# Substitutions in a minibinder against a CRAL-TRIO domain protein

The starting design was a helical minibinder of 91 residues, set against a CRAL-TRIO domain-containing protein from a Marinimicrobia bacterium. All structures and outcomes here were computed, and none was tested at the bench.

Target sequence: MFAEFNIDNFPIVIVTFSESIHYEEEFNQFLVYWLTLYNNKDDFSFIFDTRNMKNIPFKYAIKMTLFIKSLRKQPYHYLQKSLILVNDNTIKRLLDFVFTLQSPVAPVYLWLTEEDNKDILIETINQVTRVNLYENMIYIKPNSSLIPFL

Starting design: QLTEEEEIEEQRRFFRRPIRRFRRAVRNSEALSERGRRRLRRILAKAEDLLEELAEAEDDEDFDDVAEEIFRPLRIVKRALDEAEEEAEAQ

Co-folded model of the target and the binder:
Amino acid sequence: MFAEFNIDNFPIVIVTFSESIHYEEEFNQFLVYWLTLYNNKDDFSFIFDTRNMKNIPFKYAIKMTLFIKSLRKQPYHYLQKSLILVNDNTIKRLLDFVFTLQSPVAPVYLWLTEEDNKDILIETINQVTRVNLYENMIYIKPNSSLIPFL
Amino acid sequence: QLTEEEEIEEQRRFFRRPIRRFRRAVRNSEALSERGRRRLRRILAKAEDLLEELAEAEDDEDFDDVAEEIFRPLRIVKRALDEAEEEAEAQ
């Protein structure tokens, strides 16, 4: 399983990623689950823990870029913001690719951290704003007017 | 279910559109100097040449290498366009 969704703390949805994608269907299942959260019609926010990801083929960054494009076409977004936990490696580069070509549909906060305490992570996403960033955190503006998009 | 050849074609088409859009944005930008516009056009031409190389990729590893090489110039152009726009808005 590539992505494990934990909804125990709804409206904060915690998604933990594995090292790699063994089957393309695992990635497709991740996107399908994301869309089911939209069908619920309740506002929510993501914590994405990508720190275990290592050798993710570049084609999945392309698929992610196209998925965000499709999300943008929906008339309403229930996603309020995302906190993405990153390391200093390949995944940060893949996210840079995705967000350069397709700005997020909601605010994104990239956080270079070793924090593992779930309660602290939940408190963090509830408190972060564009003007109140934690150390080693980057804000990515949603819905940029200069989207090269597809 | 897509075949391998159909995936490569879809991925190659993926890059054509941003390159075309960046060319248009560079051409139409009022914030860029003429020298800046010429430089960014040259950078985008390199991305277009690399796109033809992508069509020759034989496996996922070759594809990833060429795709990353195409992304680098696109990132440079995106940053330059964003910076010029921010400077224009600050007036």

The binder met the target with its first and third helices. On helix 1, F14 and F15 lay against a largely hydrophobic surface around the target's I62 and F97, while R17, P18, R21 and F22 reached the target's terminal loop at P148 to L150. On helix 3, D64 and A67 met the target's F58, F71 rested on the target's D96, F97 and T100, and K78 also touched that threonine. Salt bridges joined binder E7, E68 and R75 to target K59, R93 and D96, respectively.

Each variant was made from the running best and compared with it. Substitutions always refer to the binder.

1. Q11Y ranked better than the starting design. The glutamine on helix 1 had only grazed the target's K59 and I62, whereas the tyrosine settled against I62. An aromatic ring offers an isoleucine more nonpolar surface than an amide does, which probably accounts for the gain. Q11Y was carried forward.

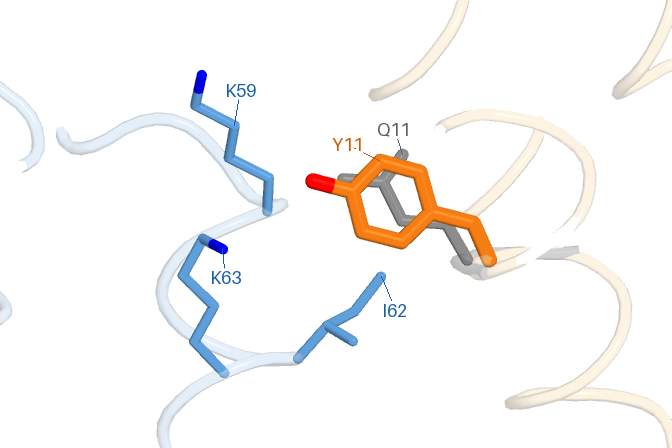
Q11Y beside target K59, I62 and K63, with the old side chain in gray, the new one in orange and the target's residues in blue. Only one of the repeated predictions is pictured each time, with dashes for its possible hydrogen bonds; only those that persist from model to model count as bonds in the text.

2. L74Q, R75D and D82Y together brought a large predicted loss. The variant could not be placed reliably on the target, so its contacts are unknown. Beforehand, binder L74 and D82 had only brushed the target, but R75 had formed a salt bridge with target D96. Putting an acid opposite that aspartate is a plausible cause, though the three changes were not separated.

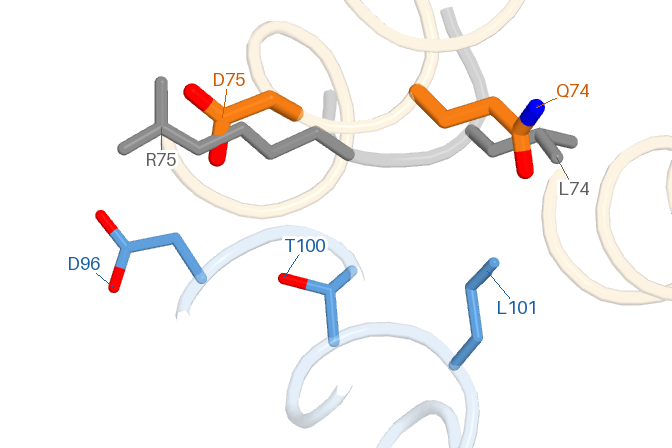
R75D and L74Q, shown with target D96, T100 and L101.

3. With F71T, predicted affinity fell sharply. The phenylalanine on helix 3 had spanned the target's D96, F97 and T100, and the threonine reached only F97. A short, partly polar side chain apparently could not cover the surface that the ring had covered. The running best kept F71.

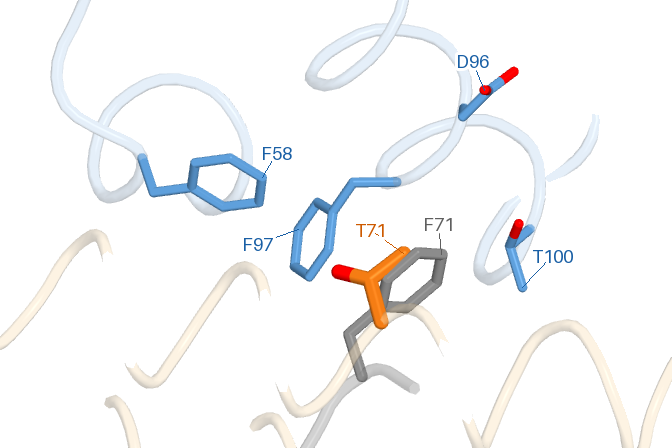
F71T with target F58, D96, F97 and T100.

4. E10S left the ranking about level. Neither glutamate nor serine at this helix 1 position made lasting contact with the target, which fits the indifferent result. Binder Y11 picked up a contact with target K59 to no evident benefit, and the substitution was not kept.

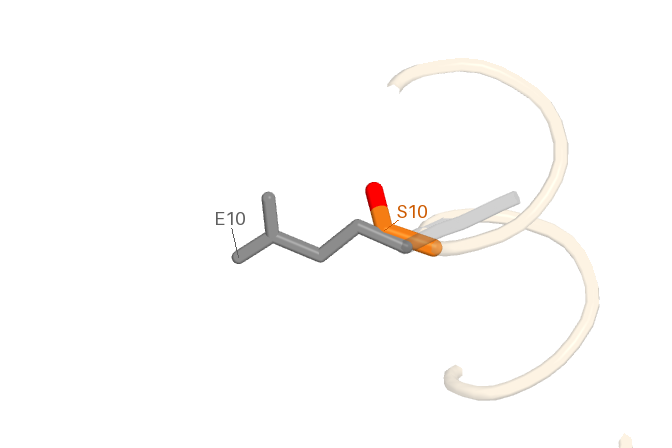
E10S, with no target residue near enough to be drawn.

5. Combining F14V, E68D and K78R made the modelled interface deteriorate severely. Valine at 14 still touched the target's I62, T65 and L66 and added L150, but lost F97 and L101. The shorter acid at 68 gave up its salt bridge with target R93 and lay against target F58. Arginine at 78 touched target T100, as lysine had. The lost ring and the lost ion pair are both reasonable suspects, and all three substitutions were dropped.

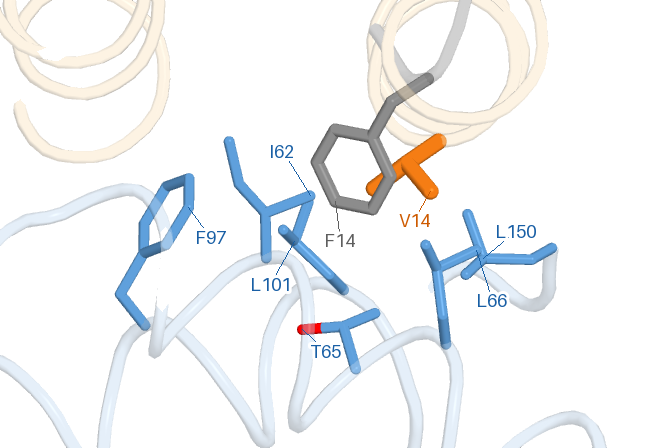
F14V among target I62, T65, L66, F97, L101 and L150.

6. P18A, E58R and K78R were jointly predicted to boost binding. This time R78 hydrogen-bonded to the target's T100 backbone and to S144, and also lay against target I147, a reach that suits arginine's length and multiple donors. Alanine at 18 had less contact with target L101 than proline had, but binder F22 now met that leucine, and removing a proline may have steadied helix 1. Binder position 58, in a loop, stayed clear of the target. No single change can be credited, and all three entered the running best.

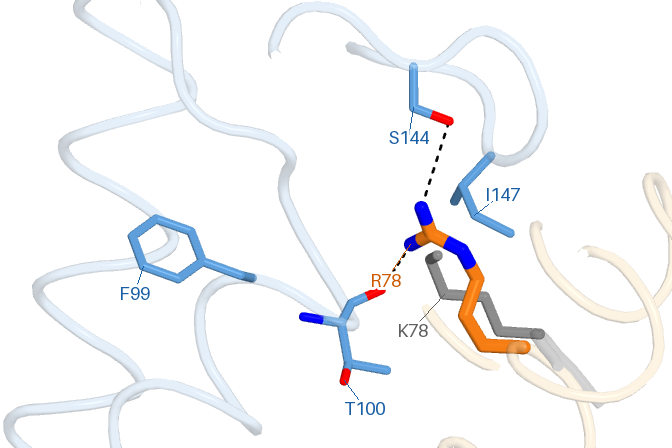
K78R with target F99, T100, S144 and I147.

7. A67V made no appreciable difference to predicted affinity. The alanine on helix 3 had touched target F58, and valine reached target F97 as well. The position evidently had room for a slightly larger group, but the extra contact earned nothing, and alanine stayed.

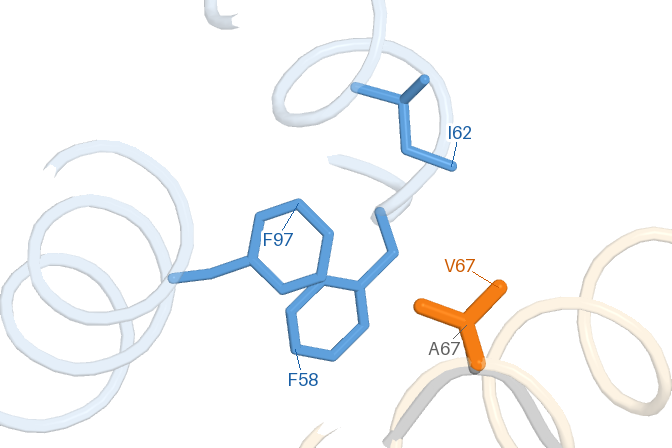
A67V next to target F58, I62 and F97.

8. F71T, applied to the updated running best, ranked worse. Threonine again held on to target F97 while losing D96 and T100, and binder R78 also ceased to rest against T100. A new contact between binder F63 and target F58 did not make up the difference, so F71 remained.

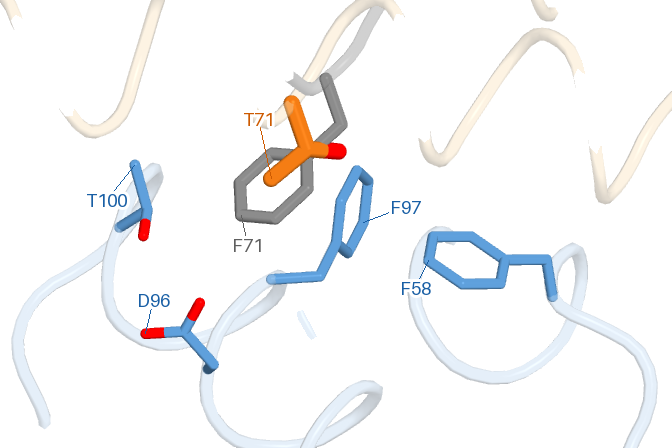
F71T shown against target F58, D96, F97 and T100.

9. D82E produced a predicted gain. Both acids, late in helix 3, lay against the target's L146, so the local contacts explain little. The clearer change was on helix 1, where binder R21 gained hydrogen bonds to the backbone of target L101 and P148, and a contact with target I147. Glutamate is a better helix former than aspartate and may have shifted the fit slightly. D82E was carried forward.

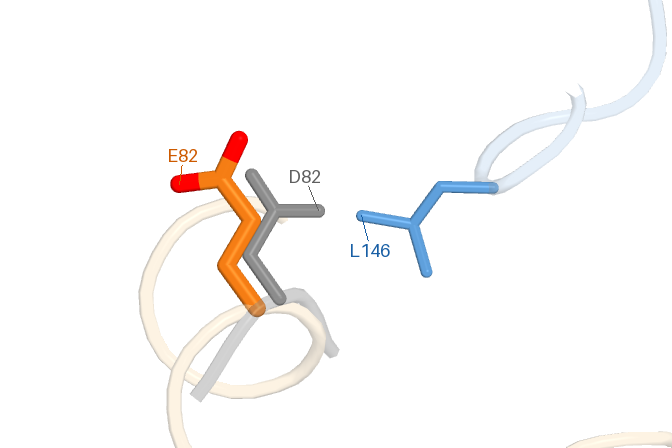
D82E beside target L146.

10. Predicted affinity dropped steeply with R21G, D64N and P73R. Glycine at 21 lost the arginine's backbone hydrogen bonds and its contacts with the target's I147, F149 and L150, leaving a faint touch on P148. Asparagine at 64 lost the hydrogen bond to the target's F58 backbone and the contact with target P57. Position 73 stayed out of the interface. The binder's hold had probably loosened at both ends of the site, and the variant was set aside.

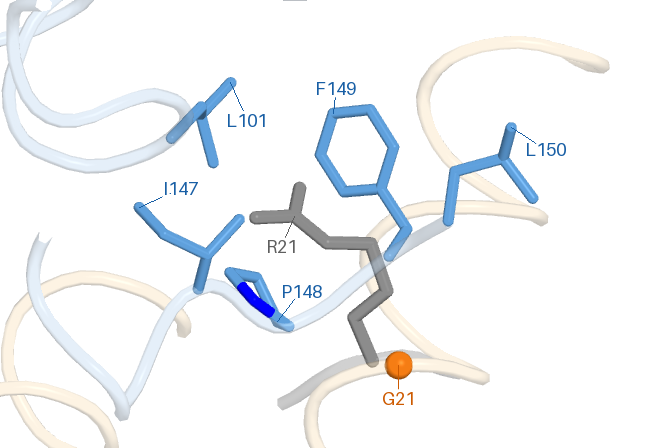
R21G with target L101, I147, P148, F149 and L150.

11. F14Y, F63Y and F71R ranked far worse as a set, and no trustworthy placement emerged. All three phenylalanines had lain on largely nonpolar surface: F14 between the target's I62 and L101, F63 on target I62, and F71 around target F97. Burying hydroxyls or a charge there would be expected to cost energy, but the share of each substitution is unknown.

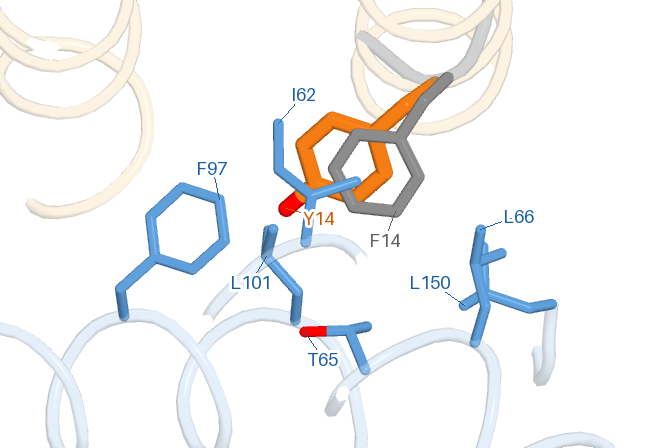
F14Y, with the variant laid onto the earlier design's pose, among target I62, T65, L66, F97, L101 and L150.

12. F15V, R21N and F71N were predicted to diminish binding greatly. Valine at 15 no longer reached the target's I62 or F97. Asparagine at 21 kept only target F149 and made neither backbone hydrogen bond, while asparagine at 71 kept only target F97. Each replacement was smaller than the original, and the combined loss of reach is the likely explanation. None was retained.

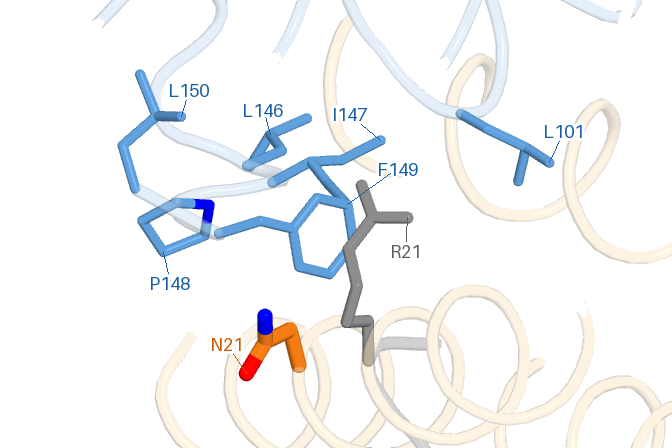
R21N with target L101 and L146 to L150.

13. F71T, now in the design carrying E82, gave a predicted loss. As before, threonine touched target F97 but not D96 or T100. Farther off, binder R21 lost its hydrogen bond to target L101, and binder E7 its salt bridge with target K59. The same direction of change in three backgrounds is good evidence that the model prefers the ring here.

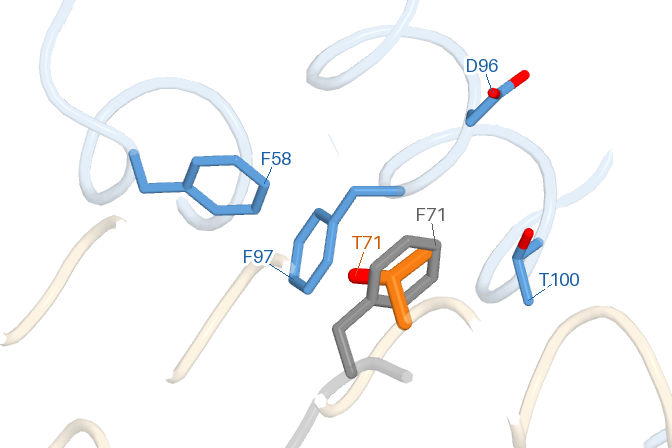
F71T alongside target F58, D96, F97 and T100.

14. The modelled interface deteriorated badly with R72P. Neither residue had a stable contact with the target, yet binder R21 lost its hydrogen bonds to target L101 and P148, and a new salt bridge from binder D60 to target K59 did not compensate. Proline lacks the amide hydrogen that a helix needs, so it probably distorted helix 3 right beside binder F71. R72 stayed.

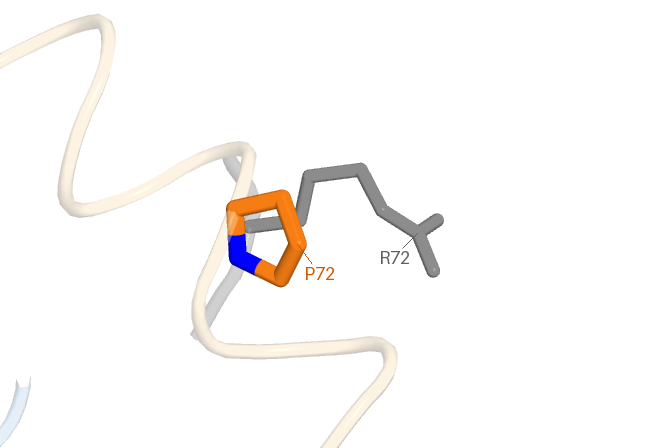
R72P, which has no target residue close enough to show.

15. Y11Q, R21G and R23V together ranked worse. Glutamine at 11 kept target I62 but lost K59, and position 23 remained away from the target. Glycine at 21 again gave up the hydrogen bonds, while binder F22, R24 and A25 lost contacts with the target's I147 or P148. The result fits a weaker hold on that loop, although undoing the earlier tyrosine gain may also have contributed. The running best was unchanged.

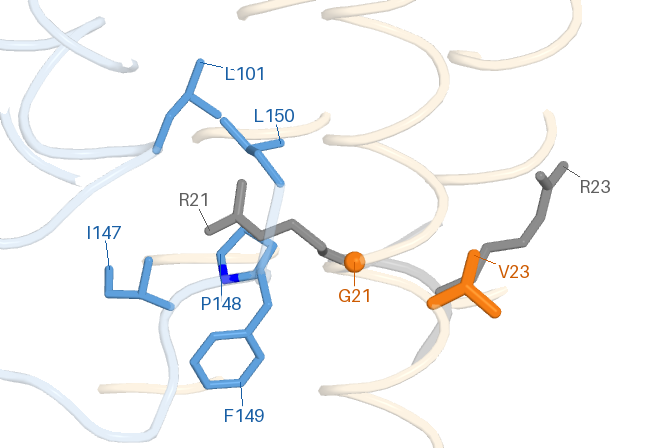
R21G and R23V near target L101, I147, P148, F149 and L150.

16. Predicted affinity fell with E85N. Asparagine, near the end of helix 3, actually made fuller contact with target L146 than glutamate had, so local contact does not explain the loss. Binder R21 swapped its hydrogen bond to the target's L101 backbone for one to F149, and left target I147. That shift, or asparagine's poorer helix propensity, may be responsible. E85 was kept.

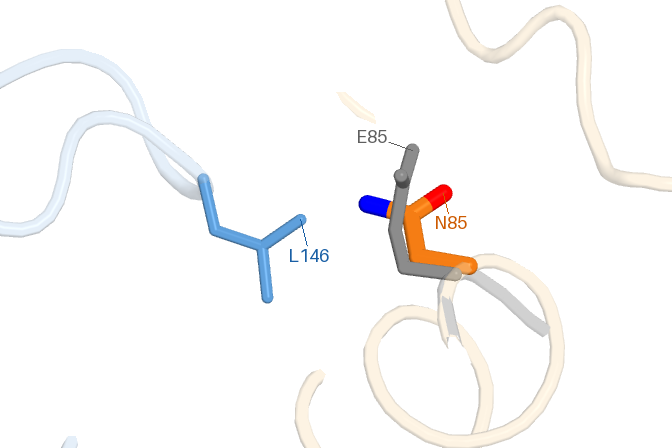
E85N beside target L146.

17. R21G, D64N and F71T combined for a heavy predicted loss. Glycine only skimmed the target's I147 and P148, and threonine again reached just target F97. Asparagine at 64 preserved the hydrogen bond to the target's F58 backbone this time, but not the close fit against P57 and F58. Since F71T had ranked worse alone, the other two cannot be judged individually from this discarded variant.

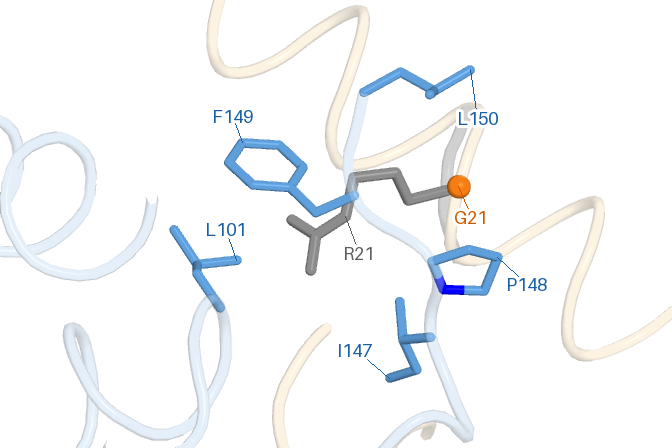
R21G shown with target L101, I147, P148, F149 and L150.

18. R21K, F63Y and L74R ranked much worse, and the binder's position on the target was too uncertain to read contacts from. Lysine keeps the charge at 21 but may not bridge the target's L101 and P148 backbones as arginine did. The other changes would bring a hydroxyl near target I62, and a charge to where leucine had grazed target T100 and L101. Any of these could have contributed.

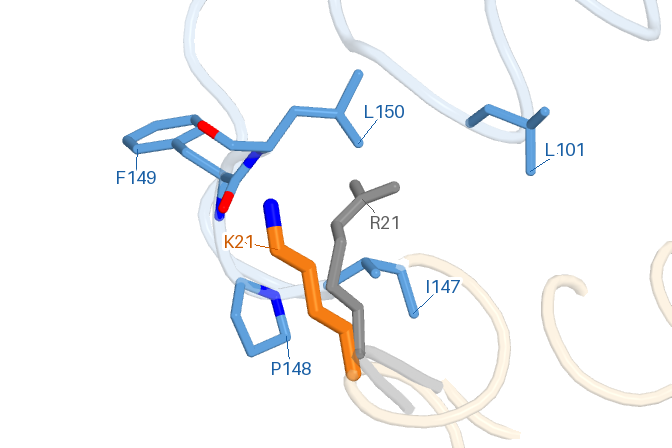
R21K, with the variant superposed on the earlier design's pose, near target L101, I147, P148, F149 and L150.

The best design overall was that of variant 9, carrying Q11Y, P18A, E58R, K78R and D82E. It ranked far better than the start, and its interface was predicted with confidence.

Final design: QLTEEEEIEEYRRFFRRAIRRFRRAVRNSEALSERGRRRLRRILAKAEDLLEELAEARDDEDFDDVAEEIFRPLRIVRRALEEAEEEAEAQ

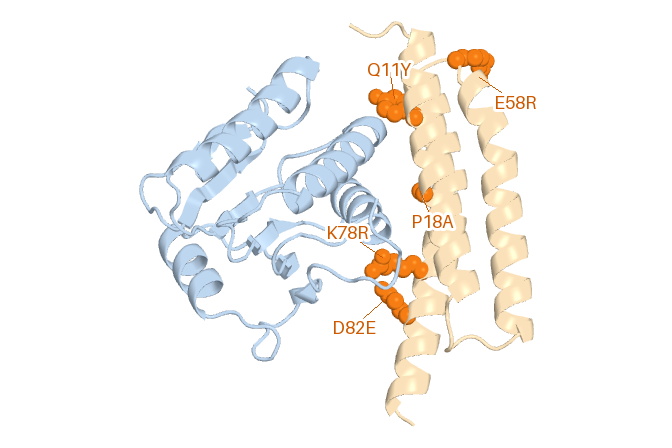
The whole final complex, with the target in pale blue, the binder in pale orange and the side chains that differ from the start as orange spheres.

For this target, the predictions favor aromatic side chains over the hydrophobic surface formed by its I62, L66, F97, T100 and L101. The firmest evidence, from single substitutions, is for phenylalanine at binder position 71 and tyrosine at 11. Binder F14, F15 and F63 covered the same surface and look worth keeping, though they were only changed in groups.

Around the target's terminal loop and the backbone of its T100 and L101, the predictions favor long hydrogen-bond donors, supplied by binder R21 and R78. Every variant that replaced R21 ranked worse, always with other substitutions present, and R78 likewise arrived in company. Near target L146, glutamate was preferred to aspartate at binder position 82 and to asparagine at 85. The best design also retained binder D64 at the target's F58 backbone, and the salt bridges from binder E7, E68 and R75 to target K59, R93 and D96.

The predictions argue against shrinking the central rings or making them polar, shortening R21, facing target D96 with an acid, and putting proline at binder position 72. Serine at binder position 10 and valine at 67 were tolerated but brought no predicted gain.